# Designing a minibinder for ADP-ribose pyrophosphatase

How does a small helical protein grip a surface that is largely polar? This site on ADP-ribose pyrophosphatase from Lactovum miscens mixes charged side chains and amides with a few hydrophobic groups, so a binder must compensate for the water it displaces.

Target sequence: MNFTERTVSSKEIFKGKIIEVKVDTVELPNGLGQQTRELVFHPGGISVLAITDEDKVILERQFRKPLEKMIYEVPAGKLEEGEYSNLENAVLRELEEETDYHASHLKKIHEFYVSPGISNEVNILFEARGLTKVQNAKPADIGELIEVIEMTFDEVQKLIAQGEIQDAKTLIALQYWELIRLRSK

Starting binder, 69 residues: MTTEEKWAERNRLRKRLYKANTAEQYEAALASLEELIEAAKGHPEVSEAVADQRRRWAAQLERFKERNR

Predicted complex (target, then binder):
């Protein structure tokens, strides 16, 4: 059975620095007629489960304007043009820029759609190990207003139990961390 | 070249490394870091930071080659 909705026409509503919004008119399958679809296009991003040699995860707190509050997240960032062919460099860039860590070992964990009902946004989650500080990485250059925090597994589990971790990619990363710890027993 | 100019050059080379997509691009940026290490001999803080960066990214070049074999 074919479920494809063929685009009949497409109207650009907004084209910004990061996202593009369109409204498509689509033909439903099996003669069911036409409907509109509100679509958000996003370049996608990477996220990083970064674990120190002391067995701590790196988390960030930052203000998220759509939520109007601070939220805990793993290091993450939007993919830039040219980075799709070398995702590990995108991971290193974001990790170094946000946390001043360099990782000697990277492993892709998951690739997932964030909200497929309206958006094509993809997130690609990596595990990072072998973390060392980059010399002379000083925040005096510029402020992203990000609080960087290193937490033990138990501290993170307490936050999860309290409902304090509300970011999807971060929950996925932290649950993956729990899973690999259980499997390595 | 002033100390500030040396740090600016190091930062430009770091950005080139982030954008590398071929072994040749990695190698060119690493060679430029090596030249900067020599140019910064009178400034150990800069020279040591650039040498550390070159070492880390030489290892990343090896990972890139293995991933793209």
């Amino acid at each position: 059975m074919n479920f494809t909705e063929r685009t009949v026409s497409s109207k650009e509503i907004f084209k910004g620095k990061i996202i593009e919004v369109k409204v498509d008119t689509v033909e439903l399958p099996n003669g069911l007629g036409q409907q509109t679809r509100e679509l958000v296009f996003h370049p996608g991003g990477i996220s990083v489960l970064a674990i120190t040699d002391e067995d701590k995860v790196i988390l960030e707190r930052q203000f998220r304007k759509p939520l109007e509050k601070m939220i805990y997240e793993v290091p993450a960032g939007k993919l830039e043009e040219g980075e799709y062919s070398n995702l590990e460099n995108a991971v290193l860039r974001e990790l170094e820029e946000e946390t001043d860590y360099h990782a000697s070992h990277l492993k892709k964990i998951h690739e997932f759609y964030v909200s497929p009902g309206i958006s094509n946004e993809v997130n690609i989650l990596f595990e990072a190990r072998g973390l060392t500080k980059v010399q002379n990485a000083k925040p005096a250059d510029i402020g992203e207003l990000i609080e960087v925090i290193e937490m033990t597994f138990d501290e993170v589990q307490k936050l999860i139990a309290q409902g304090e971790i509300q970011d999807a990619k971060t929950l996925i990363a932290l649950q993956y961390w729990e899973l690999i710890r259980l499997r390595s027993k | 070249m002033t100390t500030e100019e040396k740090w600016a050059e190091r930062n430009r080379l770091r950005k080139r490394l982030y954008k590398a997509n071929t072994a040749e691009q990695y190698e060119a940026a690493l060679a430029s870091l090596e030249e900067l290490i020599e140019a910064a001999k009178g400034h150990p803080e800069v020279s040591e930071a650039v040498a550390d960066q070159r070492r880390r990214w030489a290892a990343q070049l090896e990972r890139f080659k293995e991933r793209n074999r």

All structures here are computer models, and every binding effect is predicted from them rather than measured. Each trial mutates the binder and is compared with the running best.

## Trial 1: R56L

Q: Binder Arg56, in helix 3, rests against the target's His102 and Val134. If we make R56L, do we lose affinity?

A: No, we are predicted to gain it, and this becomes the running best. Leucine keeps only the His102 contact, while binder Arg10 gains a hydrogen bond to target Asn136. An uncharged side chain may be easier to bury here.

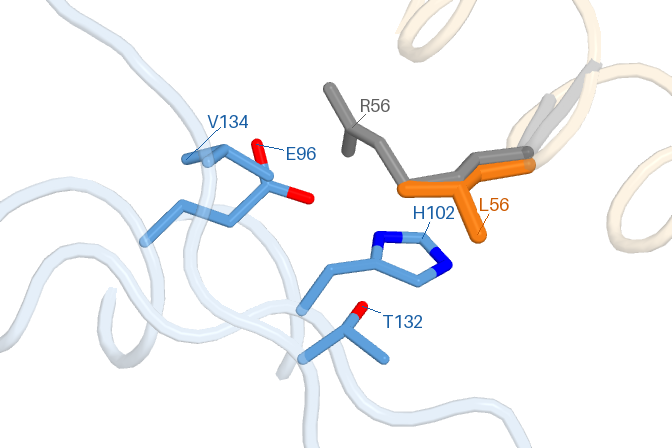
R56L, old side chain gray and new orange, with target Glu96, His102, Thr132 and Val134 in blue. Dashes in these pictures mark polar contacts in a single prediction; the text follows the consensus of the predictions, so the two can differ.

## Trial 2: R10Y

Q: Binder Arg10, in helix 1, hydrogen-bonds to target Asn136 and the Gln135 backbone. What would you anticipate from R10Y?

A: A steep decline in predicted binding. Tyrosine keeps the Gln135 bond but loses Asn136, suggesting that arginine's flexible reach and multiple donors suit this loop.

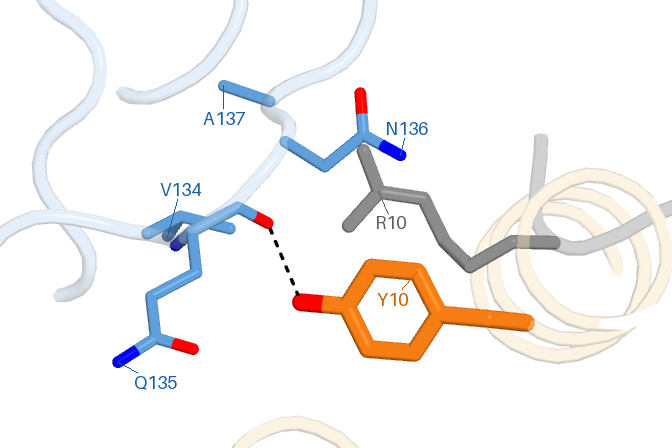
R10Y beside target Val134, Gln135, Asn136 and Ala137.

## Trial 3: E34A and E48Q

Q: Binder Glu34 (helix 2) and Glu48 (helix 3) make no steady target contact. Can I order E34A with E48Q without worrying about losing binding?

A: Yes, binding is predicted to improve, and both mutations are carried forward. Neither new residue engages the target, so contacts do not explain the gain. Shedding negative charge might help, but neither mutation is tested alone.

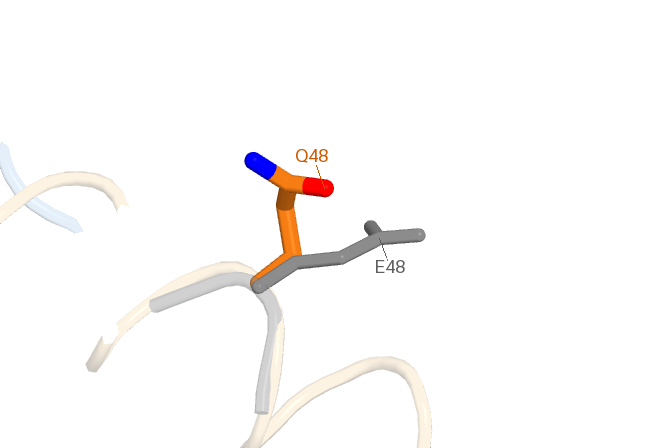
E48Q, with no target residue close enough to draw.

## Trial 4: W7N

Q: Binder Trp7, in helix 1, lies across target Gln135, Asn136 and Ala137. How does W7N alter the interaction?

A: The predicted interaction is greatly diminished, and the binder has no reliable placement. Asparagine is probably too small to replace the broad ring covering this loop.

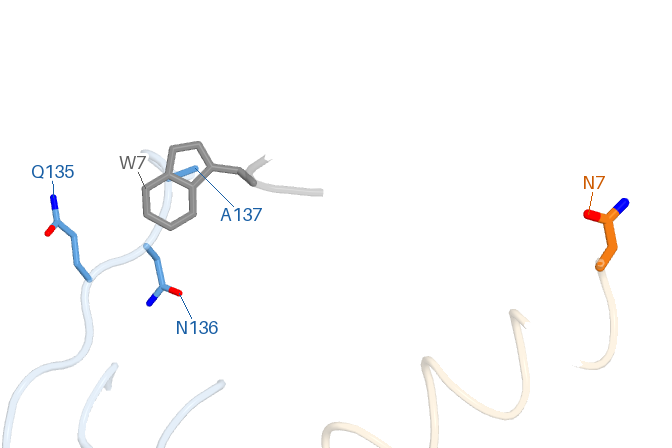
W7N, overlaid on the earlier design's pose, with target Gln135, Asn136 and Ala137.

## Trial 5: Y26E

Q: Binder Tyr26, in helix 2, hydrogen-bonds to target Asn86 and Asn89. What is the effect of Y26E?

A: Negative, and strongly so in the prediction. The model cannot settle on a bound arrangement. Glutamate may lack the reach to bridge the asparagines.

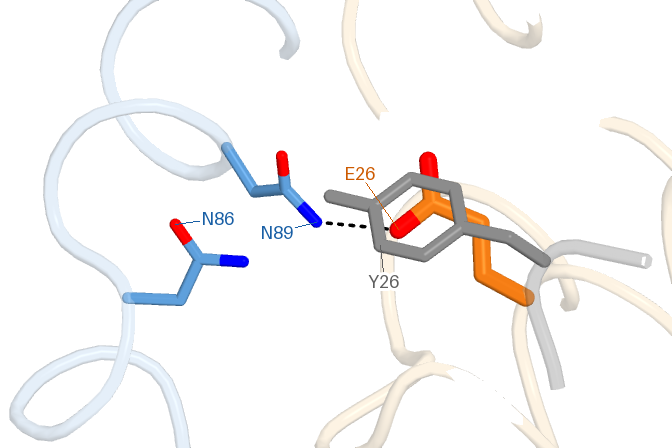
Y26E with target Asn86 and Asn89.

## Trial 6: Q53Y

Q: Binder Gln53, in helix 3, has no lasting target contact. If we make Q53Y, do we lose affinity?

A: No, predicted affinity rises, and Q53Y joins the running best. Tyrosine lies against target Val134 and Glu96 and hydrogen-bonds to the latter, while binder Tyr26 settles against target Asn89. A ring tipped with a hydroxyl seems to suit this half-greasy, half-acidic spot.

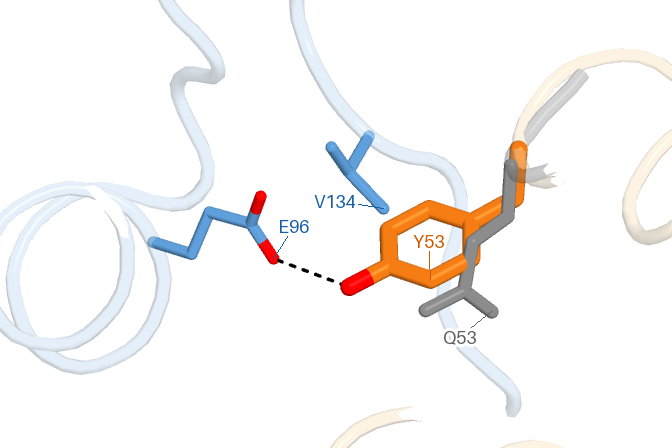
Q53Y with target Glu96 and Val134.

## Trial 7: R63F

Q: Binder Arg63, in helix 3, touches target Ser104 and hydrogen-bonds to its backbone. What outcome would you expect from R63F?

A: A decline in predicted binding. Phenylalanine still touches Ser104 but cannot form the hydrogen bond, which this strand probably favors.

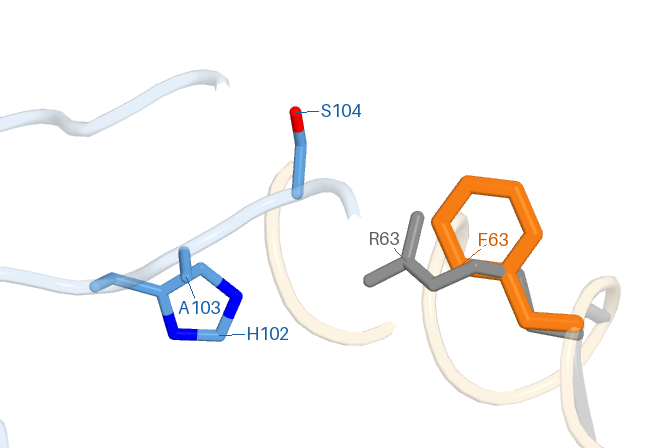
R63F beside target His102, Ala103 and Ser104.

## Trial 8: L17I and Y53R

Q: The backbone of binder Leu17, in helix 1, hydrogen-bonds to target Asn89, and binder Tyr53 engages target Glu96 and Val134. Is L17I with Y53R safe to order?

A: No, predicted binding drops sharply, and no dependable pose emerges. Isoleucine's branching could disturb the helix, or arginine could fit poorly where the ring sat. This trial cannot separate the two.

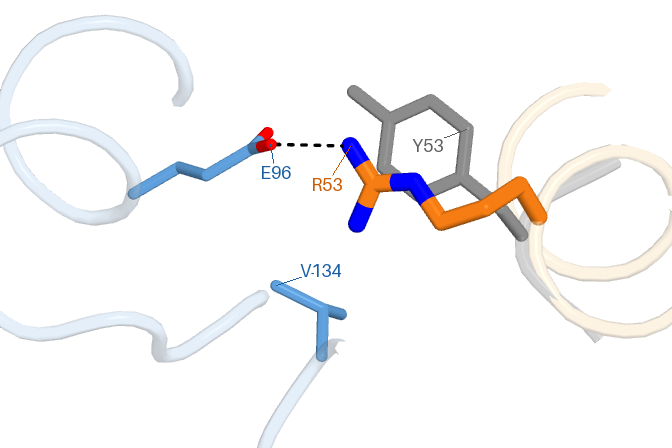
Y53R with target Glu96 and Val134.

## Trial 9: Y26N

Q: Binder Tyr26 hydrogen-bonds to target Asn86 and Asn89 and now also leans on Asn89. State how Y26N alters the interaction.

A: It is much diminished in the model. Asparagine makes no steady target contact, and binder Tyr18 slips off target Glu96 and Glu97. A polar group evidently needs enough length to reach its partners.

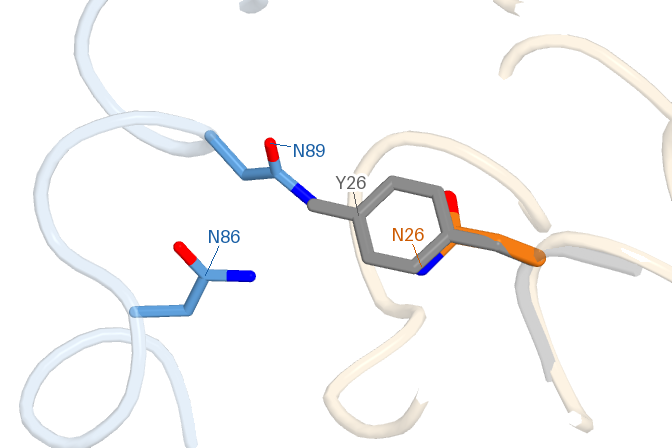
Y26N with target Asn86 and Asn89.

## Trial 10: A20T

Q: Binder Ala20, in the loop after helix 1, hydrogen-bonds through its backbone to target Asn86 and Asn89. What is the effect of A20T?

A: Negative, by a large predicted margin. Threonine keeps the Asn86 backbone bond but reaches Asn89 through its side chain instead, and binder Tyr26 stops leaning on Asn89. The branched residue may crowd a close backbone fit.

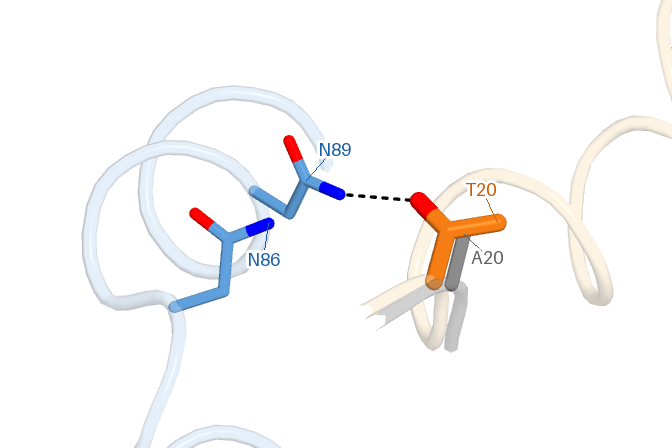
A20T with target Asn86 and Asn89.

## Trial 11: Y26R and R67H

Q: Binder Tyr26 bridges target Asn86 and Asn89, while binder Arg67, in helix 3, forms a salt bridge with target Glu88. If we make Y26R and R67H, do we lose affinity?

A: Yes, predicted affinity falls steeply. Arg26 bonds only to Asn89, His67 leaves Glu88, and binder Leu17 and Ala20 lose backbone bonds to the asparagines. Either mutation could be responsible.

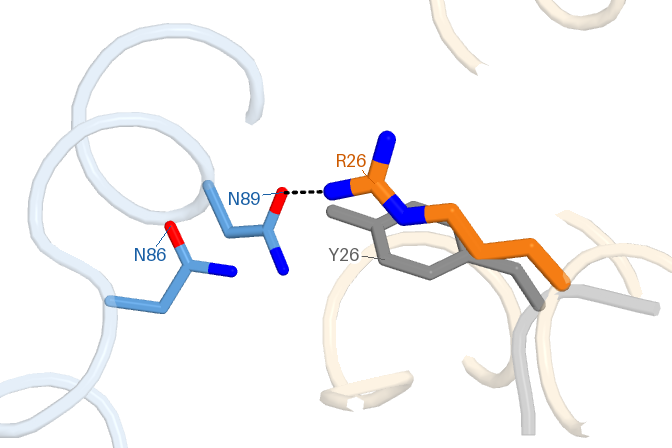
Y26R with target Asn86 and Asn89.

## Trial 12: Y18E

Q: Binder Tyr18, in helix 1, lies along target Arg93, Glu96 and Glu97, hydrogen-bonding to Glu96 and, through its backbone, to Asn89. What would you anticipate from Y18E?

A: A large decline in predicted binding. Glutamate still touches Arg93 but loses the hydrogen bonds and sits near Glu96 and Glu97. Charge repulsion probably compounds the loss of the ring.

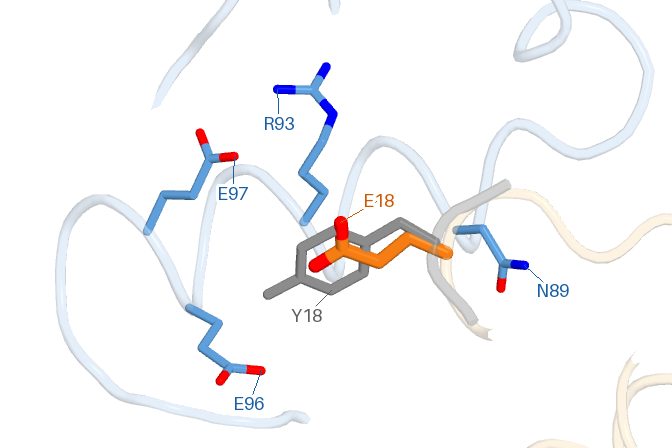
Y18E with target Asn89, Arg93, Glu96 and Glu97.

## Trial 13: R14S and F64Y

Q: Binder Arg14, in helix 1, hydrogen-bonds to target Asn136, and binder Phe64, in helix 3, rests on target Asn86. Can I order R14S with F64Y without losing binding?

A: No, binding is expected to drop. Ser14 loses the bond and only grazes target Glu96, while Tyr64 merely brushes Asn86. Both contacts fade, so neither mutation can be singled out.

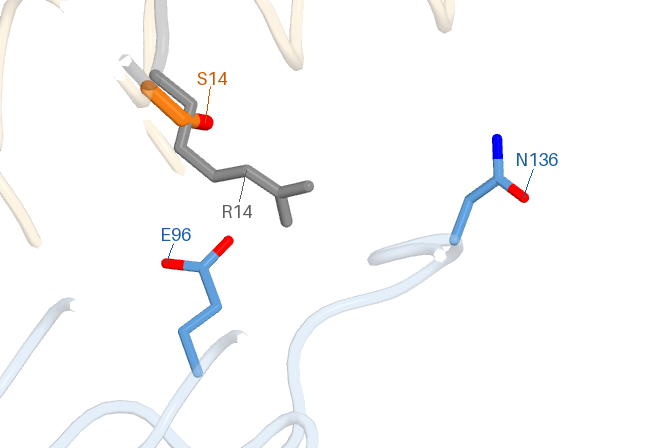
R14S with target Glu96 and Asn136.

## Trial 14: R14N

Q: Binder Arg14 still hydrogen-bonds to target Asn136 in the running best. How does R14N alone alter the interaction?

A: The computed interaction is greatly diminished. Asparagine scarcely reaches Asn136. Like serine, it appears too short, though contacts do not explain why it fares worse than the previous pair.

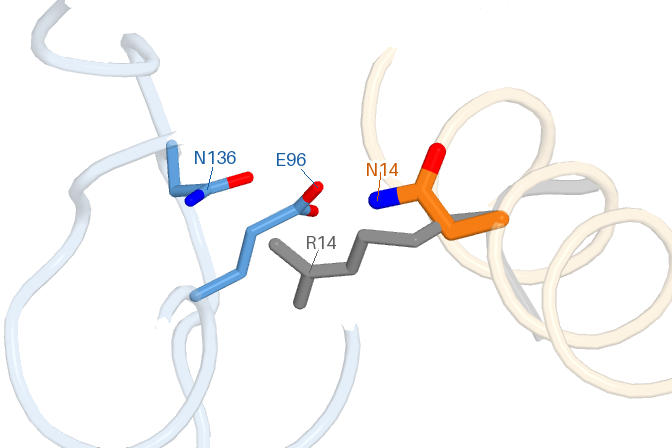
R14N with target Glu96 and Asn136.

## Trial 15: Y26Q and R67H

Q: Binder Tyr26 holds target Asn86 and Asn89, and binder Arg67 pairs with target Glu88. What do Y26Q and R67H do to binding?

A: Their predicted effect is negative, and heavily so. Neither new residue keeps a steady target contact. The blame cannot be divided, but no replacement tried at position 26 reproduces tyrosine's bridge.

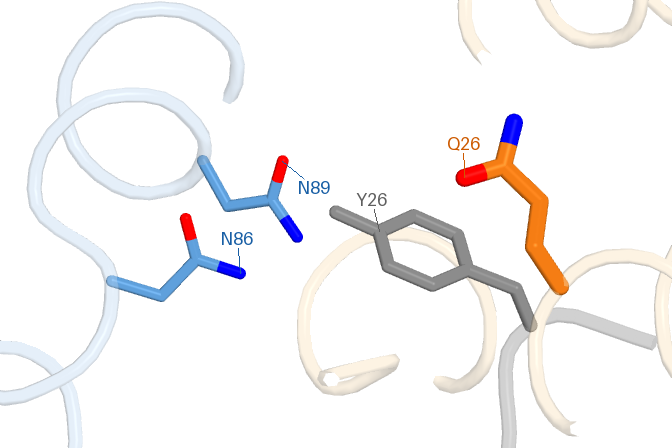
Y26Q with target Asn86 and Asn89.

## What this target wants

The overall best comes from trial 6 and carries E34A, E48Q, Q53Y and R56L. Its interface is confidently modelled, and its predicted binding is far better than the starting binder's.

Final sequence: MTTEEKWAERNRLRKRLYKANTAEQYEAALASLAELIEAAKGHPEVSQAVADYRRLWAAQLERFKERNR

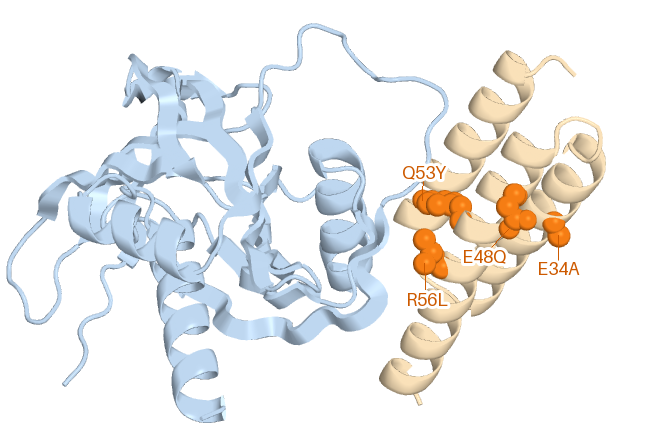
The final complex, target pale blue and binder pale orange, with side chains that differ from the start as orange spheres.

The predictions favor aromatic rings that cover polar surface. On the binder, that means Trp7 over the target's Gln135–Ala137 loop, Tyr26 across target Asn86 and Asn89, and Tyr18 and Tyr53 around target Glu96. Binder Trp57 also covers target Leu92 and His102, though no trial tests it.

They also favor long hydrogen-bond donors at binder positions 10, 14 and 63, a small residue at 20 and leucine over arginine at 56. Support for binder Arg67, and for removing the acids at 34 and 48, comes only from paired mutations.

The models argue against shortening side chains that reach the target, crowding the binder loop beside target Asn86 and Asn89, placing an acid near target Glu96 and Glu97, and trading arginine for a ring where that costs a hydrogen bond.